# Minibinder variants against Streptococcus arsenate reductase

A phenylalanine, set where a short strand runs into a helix, is the most distinctive residue of this site on Streptococcus arsenate reductase.

Target sequence: MLTIYFGNSSKEQEKYEQFFDAHHIEYQKRLADKMGRRQLMALLAQTPDCFEILSPALLKYKRSRRFHFNQLLDLILVRPSRYLRLPIVIANDMVYAGVTLEDLRIFLPRDEKRRHYQELLSKE

Starting design, an 86-residue minibinder: GLVLKLEDGDISVYIYLISPSEYRILVKRKDENGEEYLDERYEVLLDPNIEYDEEDRKLIVLFAANFVKVNFGVDLTPTKEDIFAQ

The two are predicted to dock like this:
């Protein structure tokens, strides 16, 4: 099972959900703009470099020796959809940001990937 | 006090809880003689008016560790169970 954080575009969200449903991928969806402080803290704690999941506008916080963690959280929580590189997928304790529809193939079940490869080989 | 220590070869990272609203991170390296020296210091500042429970504090320490790990290449992944174990 994976978790996906969506932005505010329902049309784009539908395409991702159609992919997951078509491939029988179990998922939990969340809206980024409804994110609470605990959820944001958990997301930031789970990524090795949290600035890879954040908007480039926030890179100035990376350079500080006195890191104002609460200020960063408060800023993001004003509008998470503005400051997070959405959609964000969490799967197998890995965080993926800015996930495109093409990237979704990463989340296919191992059996489906192996079966597809074997089908390609049999056509030769 | 010390809430987390990470070691990878010649690099050691120490994370201290200095006050309810402040963590301090020391990055130390070993020279050719095996003697430690301080390479870098960071501070993570919290809102002093918020009471952070144990789960929140574990998440903050994990964030701090990951922030330093990326910048210094320490090849250790702490868990919530590692934090405050000392």
């Amino acid at each position: 099972m994976l978790t996906i954080y969506f932005g505010n575009s329902s049309k784009e969200q539908e395409k991702y959900e159609q992919f997951f449903d078509a491939h029988h991928i179990e998922y939990q969806k969340r809206l980024a703009d409804k994110m609470g402080r605990r959820q944001l803290m958990a997301l930031l704690a789970q990524t090795p470099d949290c600035f890879e999941i954040l908007s480039p506008a926030l890179l100035k916080y990376k350079r500080s020796r006195r890191f104002h963690f609460n200020q960063l959280l408060d800023l993001i929580l004003v509008r998470p959809s503005r400051y997070l590189r959405l959609p964000i997928v969490i799967a197998n304790d890995m965080v993926y940001a800015g996930v495109t529809l093409e990237d979704l193939r990463i989340f296919l079940p191992r059996d489906e990937k192996r079966r597809h490869y074997q089908e390609l080989l049999s056509k030769e | 006090g010390l809430v987390l220590k990470l070691e990878d070869g010649d690099i050691s990272v120490y994370i201290y809880l200095i006050s309810p609203s402040e963590y301090r991170i020391l990055v130390k390296r070993k020279d050719e003689n095996g003697e430690e020296y301080l390479d870098e210091r960071y501070e993570v500042l919290l809102d002093p008016n918020i009471e952070y429970d144990e789960e929140d504090r574990k998440l903050i320490v994990l964030f701090a560790a990951n922030f330093v790990k990326v910048n210094f290449g320490v090849d250790l992944t702490p868990t919530k169970e590692d934090i405050f174990a000392q």

None of these binders has been made or assayed, and all structures and outcomes are computed. Each round compares a variant with the reference, the best design up to that point.

## Round 1: D56R and N66S

Together, D56R and N66S make predicted binding weaker. Both sit in the binder's first helix, where one reverses a charge and the other shortens a polar side chain. Neither the start nor the variant docks reliably, so contacts cannot explain the loss.

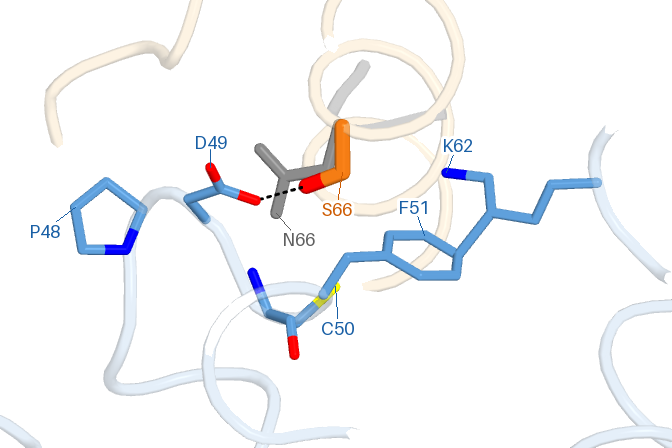
N66S near target Pro48, Asp49 and Lys62, with the old binder laid onto the new pose, the old side chain gray, the new one orange and target residues blue. Dashes in these pictures mark polar contacts in a single prediction; some don't hold up in repeat predictions, and the text doesn't count them.

## Round 2: E40D and L46F

With E40D and L46F in place, the modelled binder appears to underperform the reference. E40D shortens an acid on the binder's fourth strand, and L46F puts an aromatic ring in the following loop. The pose remains uncertain, and either edit could be responsible.

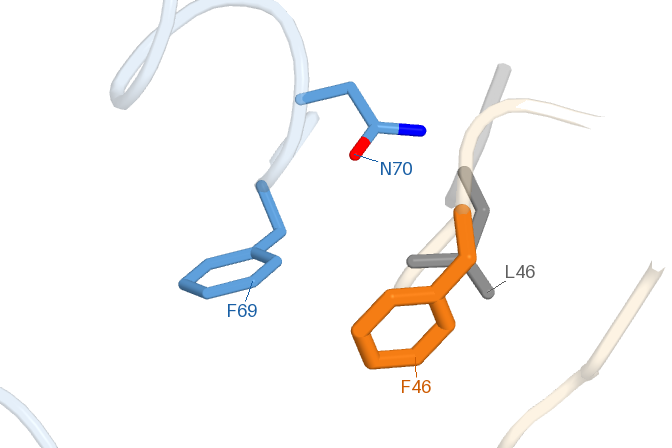
L46F with target Phe69 and Asn70.

## Round 3: D47E

With D47E, the binder plausibly binds the target worse, going by the prediction. This loop residue keeps its charge and gains a methylene group. Length or local backbone preference may therefore matter, though there are no dependable contacts to check.

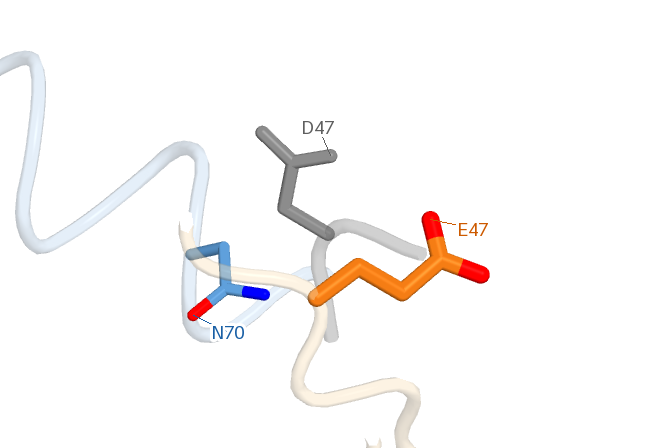
D47E with target Asn70.

## Round 4: L46H

The L46H variant is a weaker predicted binder than the reference. A more polar ring replaces the binder's loop leucine, and the docking is still unresolved. Lost hydrophobic character is one possible cause.

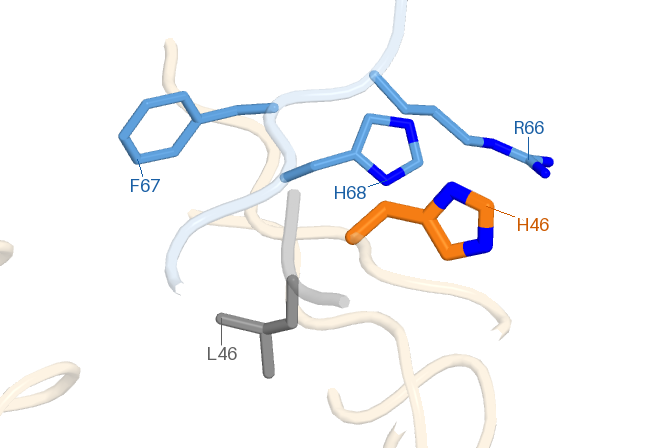
L46H with target Arg66, Phe67 and His68, the old binder overlaid on the new pose.

## Round 5: L59W

L59W makes computed binding weaker. It puts a bulky indole on the binder's first helix. The ring may fit less well than leucine, but neither design has a trustworthy pose to show this.

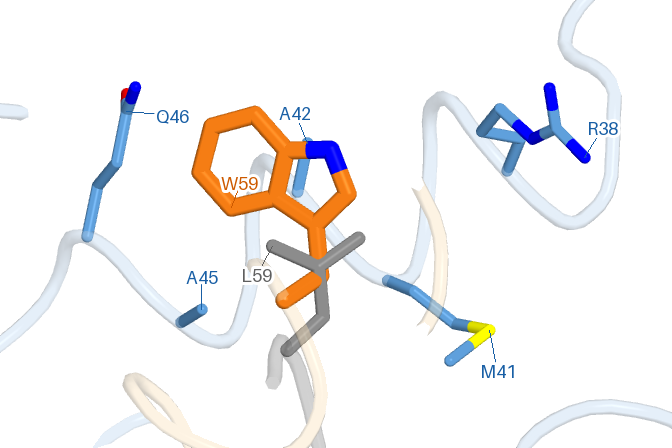
L59W with target Arg38, Met41, Ala42 and Ala45.

## Round 6: D53A

Carrying D53A, the binder is predicted to fall short of the reference. The edit removes a carboxylate from the loop leading into the binder's first helix. That charge may be useful against a site rich in arginine, although no partner can be assigned in either model.

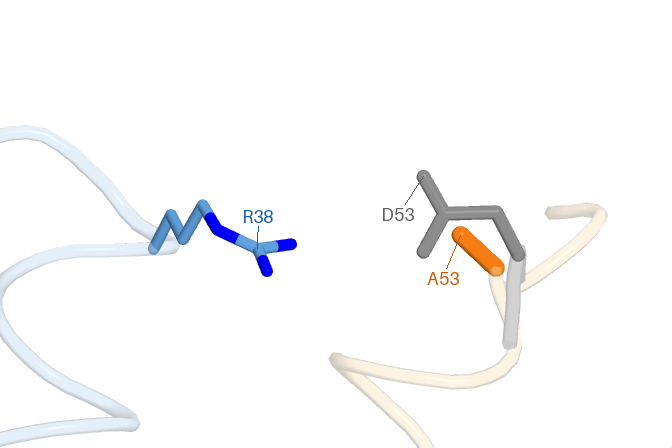
D53A with target Arg38.

## Round 7: R41K and L46F

With R41K and L46F, the prediction is that the binder plausibly binds worse. R41K keeps a positive charge on the binder's fourth strand, and no settled pose emerges. Every variant with a ring at binder position 46 has lost ground, which hints at a preference for leucine, but L46F has not been isolated.

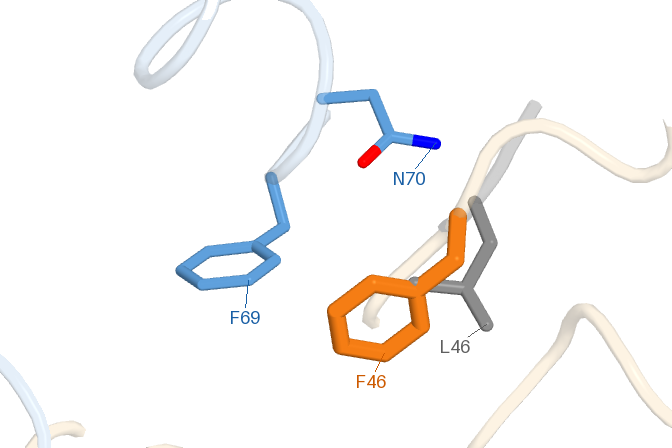
L46F beside target Phe69 and Asn70.

## Round 8: R57Y and L59E

The variant with R57Y and L59E is expected to be a weaker binder than the reference. The binder's first helix trades a positive charge for an aromatic ring and a leucine for an acid. Losing that leucine may again be costly, but the docking is too uncertain to say. The start remains the reference.

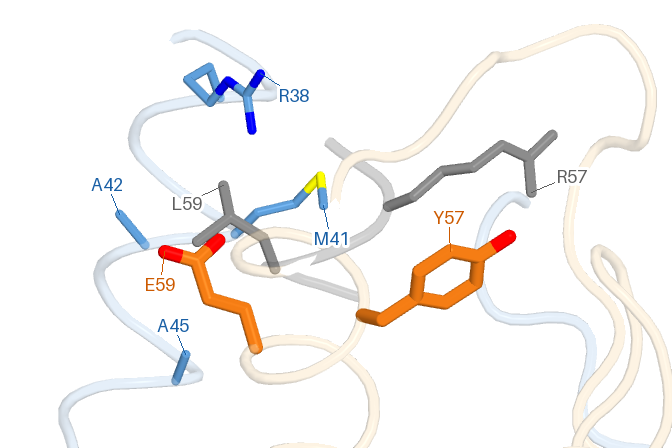
L59E and R57Y with target Arg38, Met41, Ala42 and Ala45.

## Round 9: V44F and Y52H

V44F and Y52H make predicted binding stronger. The binder now adopts a well-defined pose. Its Phe44, on the fourth strand, rests against target Phe67 and Phe69, while its loop residue His52 just grazes target Asn70.

Covering the target's aromatic pair is an attractive explanation, but the edits arrive together and neither can take the credit alone. Both are carried forward.

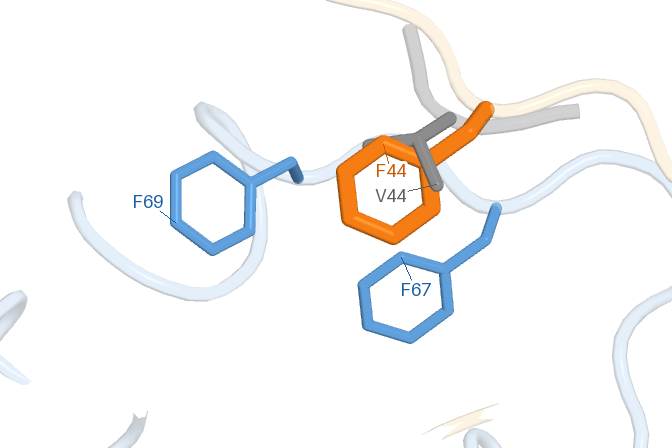
V44F with target Phe67 and Phe69.

## Round 10: F44Y and K69M

With F44Y and K69M in place, the modelled binder appears to underperform the reference by a wide margin. In the reference, binder Phe44 lies against target Phe67 and Phe69, and binder Lys69, in the first helix, brushes target Pro48. The variant has no reliable pose.

A hydroxyl may be costly to bury among aromatic rings, or the lysine's charge may matter more than its light contact suggests. Both edits are dropped.

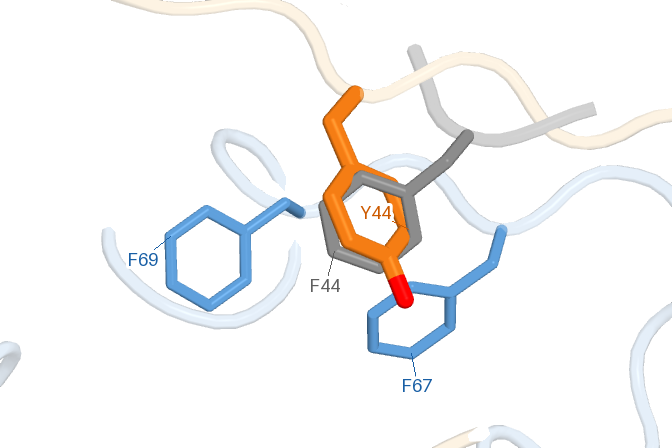
F44Y with target Phe67 and Phe69.

## Round 11: E40D and N71S

With E40D and N71S, the binder plausibly binds about the same, as modelled. Binder Asp40 keeps the salt bridge that Glu40 makes with target Arg65. In the first helix, binder Asn71 lies against target Lys62 and hydrogen-bonds to its backbone, whereas the shorter Ser71 hardly reaches it.

Elsewhere, binder Glu43 gains a salt bridge with target Arg66, which may offset that loss. The reference is unchanged.

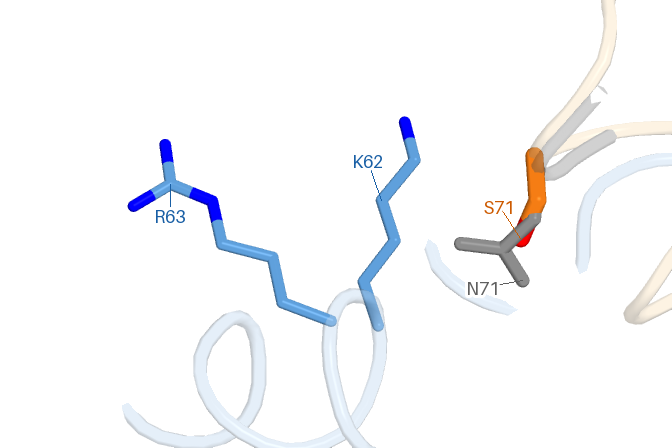
N71S with target Lys62 and Arg63.

## Round 12: N66E and N71D

The variant with N66E and N71D is a far weaker predicted binder than the reference. Both asparagines reach from the binder's first helix to hydrogen-bond with the target backbone, Asn66 at target Ala45 and Asn71 at target Lys62. Binder Asn66 also touches target Pro48. With the acids, the pose becomes uncertain.

An amide can donate a hydrogen bond to a backbone carbonyl, and a carboxylate cannot. Since serine is tolerated at position 71 in round 11, the likelier causes are the lost donor at 66 or the added negative charge.

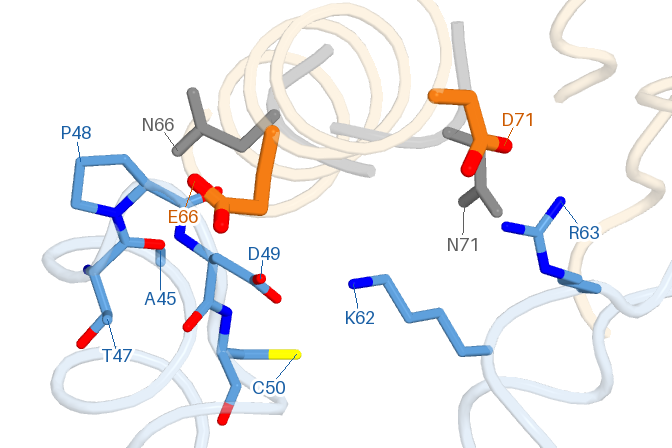
N66E and N71D with target Ala45, Pro48 and Lys62, the variant overlaid on the earlier design's pose.

## Round 13: F44V and F67L

F44V and F67L make computed binding stronger. Binder position 44 returns to valine, which keeps contact with target Phe69 but not target Phe67. In the first helix, the binder's own Phe67 touches target Phe51, Lys62 and Phe67, while the replacement leucine meets only target Phe67.

Binder Glu43 now forms a salt bridge with target Arg66 in place of simple packing. Binder Leu45 also reaches that arginine, and binder Phe63 loses target Leu44. Smaller side chains may let the strand and helix seat better, though the edits are not separated. Both are kept, so a defined pose does not require a ring at position 44.

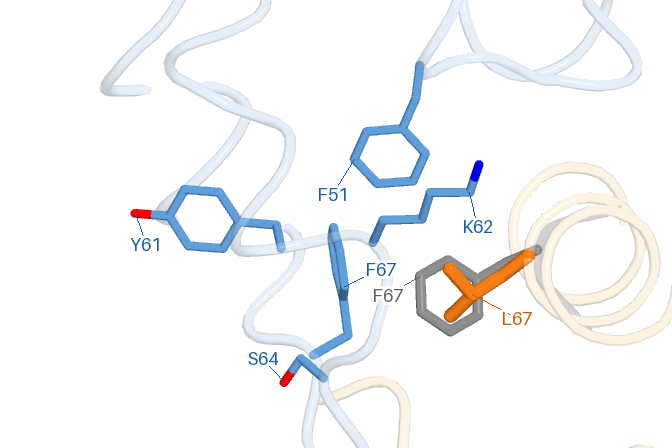
Binder edit F67L with target Phe51, Lys62 and Phe67.

## Round 14: Y42D and L59F

Given Y42D and L59F, the binder is predicted to fall far behind the reference. Binder Tyr42, on the fourth strand, leans on target Arg65, and binder Leu59 fits against target Met41, Ala42 and Ala45. The variant no longer docks reliably.

Aspartate could attract the arginine but lacks tyrosine's broad packing surface. Phenylalanine may sit poorly on the target helix, consistent with the loss seen for tryptophan in round 5. Neither edit is kept.

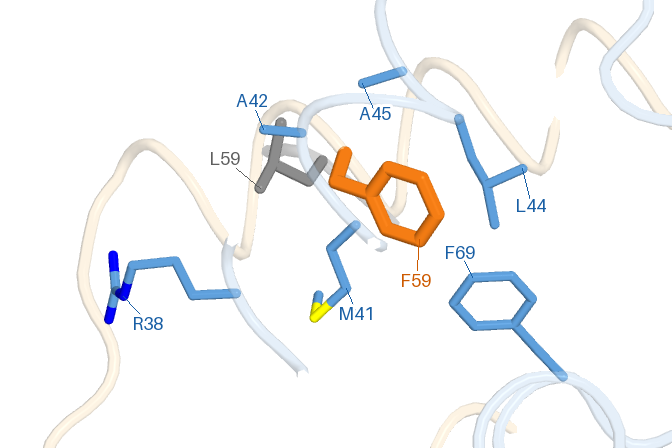
L59F with target Met41, Ala42, Ala45 and Phe69.

## Round 15: F72D and T77K

With F72D and T77K, the binder plausibly binds better, according to the prediction. Neither binder position, 72 in the first helix or 77 in a loop, makes a lasting target contact before or after.

The contacts shift elsewhere. Binder Leu62 gains target Ala45 and binder Val70 gains target Phe51, while binder Leu45 leaves target Arg66 and binder Phe63 leaves target Phe67. These exchanges do not clearly explain the gain, which may be an indirect effect of a more polar surface. Both edits are carried forward.

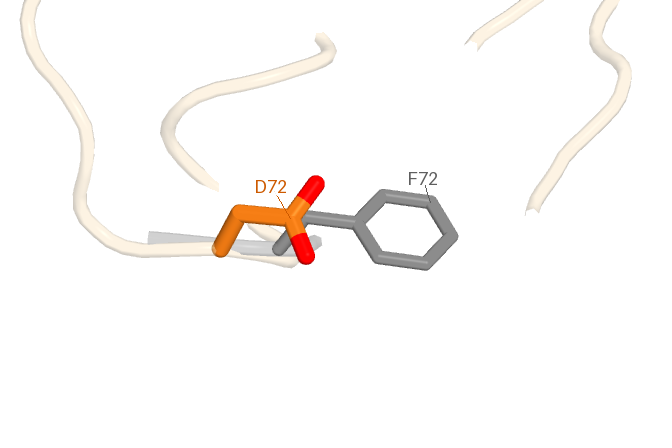
F72D, with no target residue close enough to be drawn.

## Round 16: L45I and E55Q

The variant with L45I and E55Q is a weaker computed binder than the reference. Like the leucine, binder Ile45 makes backbone hydrogen bonds with target Phe67 and Phe69 and touches target His68, and it adds contact with target Arg66. In the first helix, binder Gln55 stays against target Arg38 and gains a hydrogen bond to it.

The added contacts do not account for the outcome. Removing a negative charge beside an arginine may cost more than the hydrogen bond returns, or isoleucine's branching may fit less well. The reference stays.

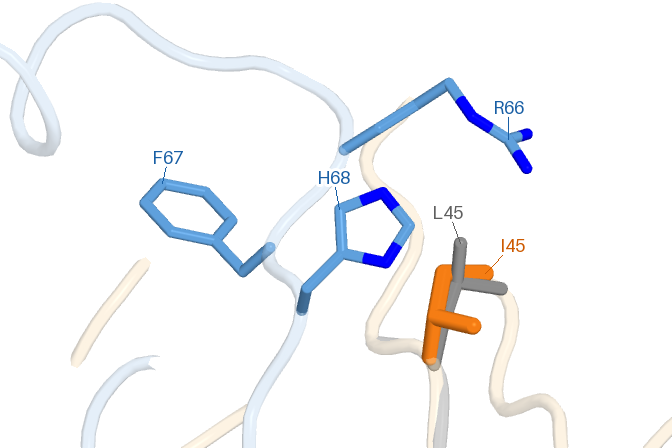
L45I with target Arg66, Phe67 and His68.

## Round 17: N71S

N71S makes predicted binding stronger. In this reference, binder Asn71 no longer bonds to target Lys62 and only skims target Arg65, and Ser71 has no persistent contact. Binder Tyr42 gains target Phe67, and binder Asn66 gains a hydrogen bond to the backbone of target Leu44. Binder Glu40 loses its salt bridge with target Arg65, and binder Val70 leaves target Phe51 and Lys62.

The smaller residue may let the helix settle differently. In round 11, where it comes with E40D and changes little, serine costs a hydrogen bond that is already absent here. The edit is kept.

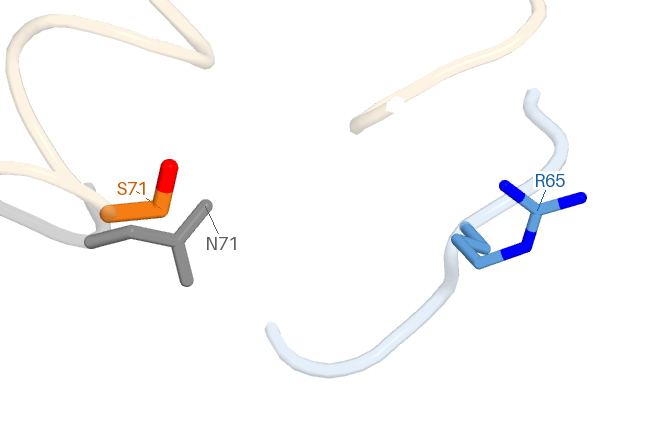
N71S with target Arg65.

## The best design and what the target wants

The round 17 variant is the best of the series and is predicted to bind far better than the start. It carries Y52H, F67L, N71S, F72D and T77K.

Final sequence: GLVLKLEDGDISVYIYLISPSEYRILVKRKDENGEEYLDERYEVLLDPNIEHDEEDRKLIVLFAANLVKVSDGVDLKPTKEDIFAQ

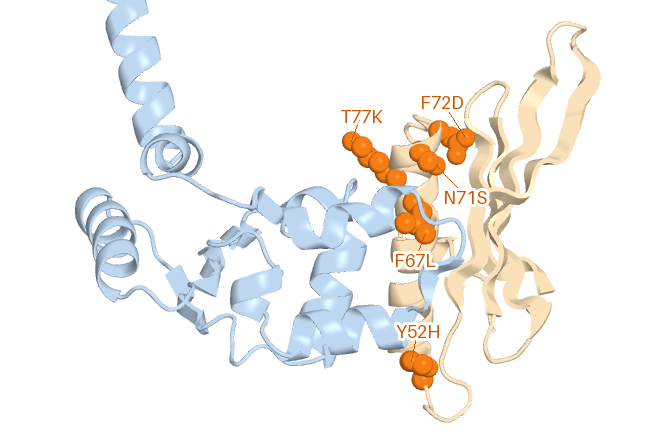
The whole final complex, with the target pale blue, the binder pale orange and side chains that differ from the start as orange spheres.

The predictions favor a binder strand that pairs with the target's backbone, through binder Glu43 and Leu45, along target Arg65, Phe67 and Phe69. They also favor hydrophobic cover for the target's aromatic pair. Binder Val44, Leu46, Ile60 and Phe63 gather around target Phe69, while binder Tyr42 and Leu67 meet target Phe67. Binder Leu59 and Leu62 supply medium-sized aliphatic side chains for the target helix around Ala45.

Around this core, the favored design sets acids against arginines, with binder Asp53, Glu55 and Asp56 at target Arg38, and binder Glu43 at target Arg65 and Arg66. Binder His52 hydrogen-bonds to target Asn70, and binder Asn66 offers a neutral amide to the target backbone at Leu44, Ala45 and Thr47. Away from direct contact, the best design has a small residue at binder position 71 and charged ones at 72 and 77.

On the binder, the predictions disfavor tryptophan at 59, histidine at 46, a longer acid at 47 and alanine at 53. Paired edits give less certain warnings against other replacements of Leu46 or Leu59, tyrosine at 44, loss of the charge at 55, and acids at 42, 66 or 71.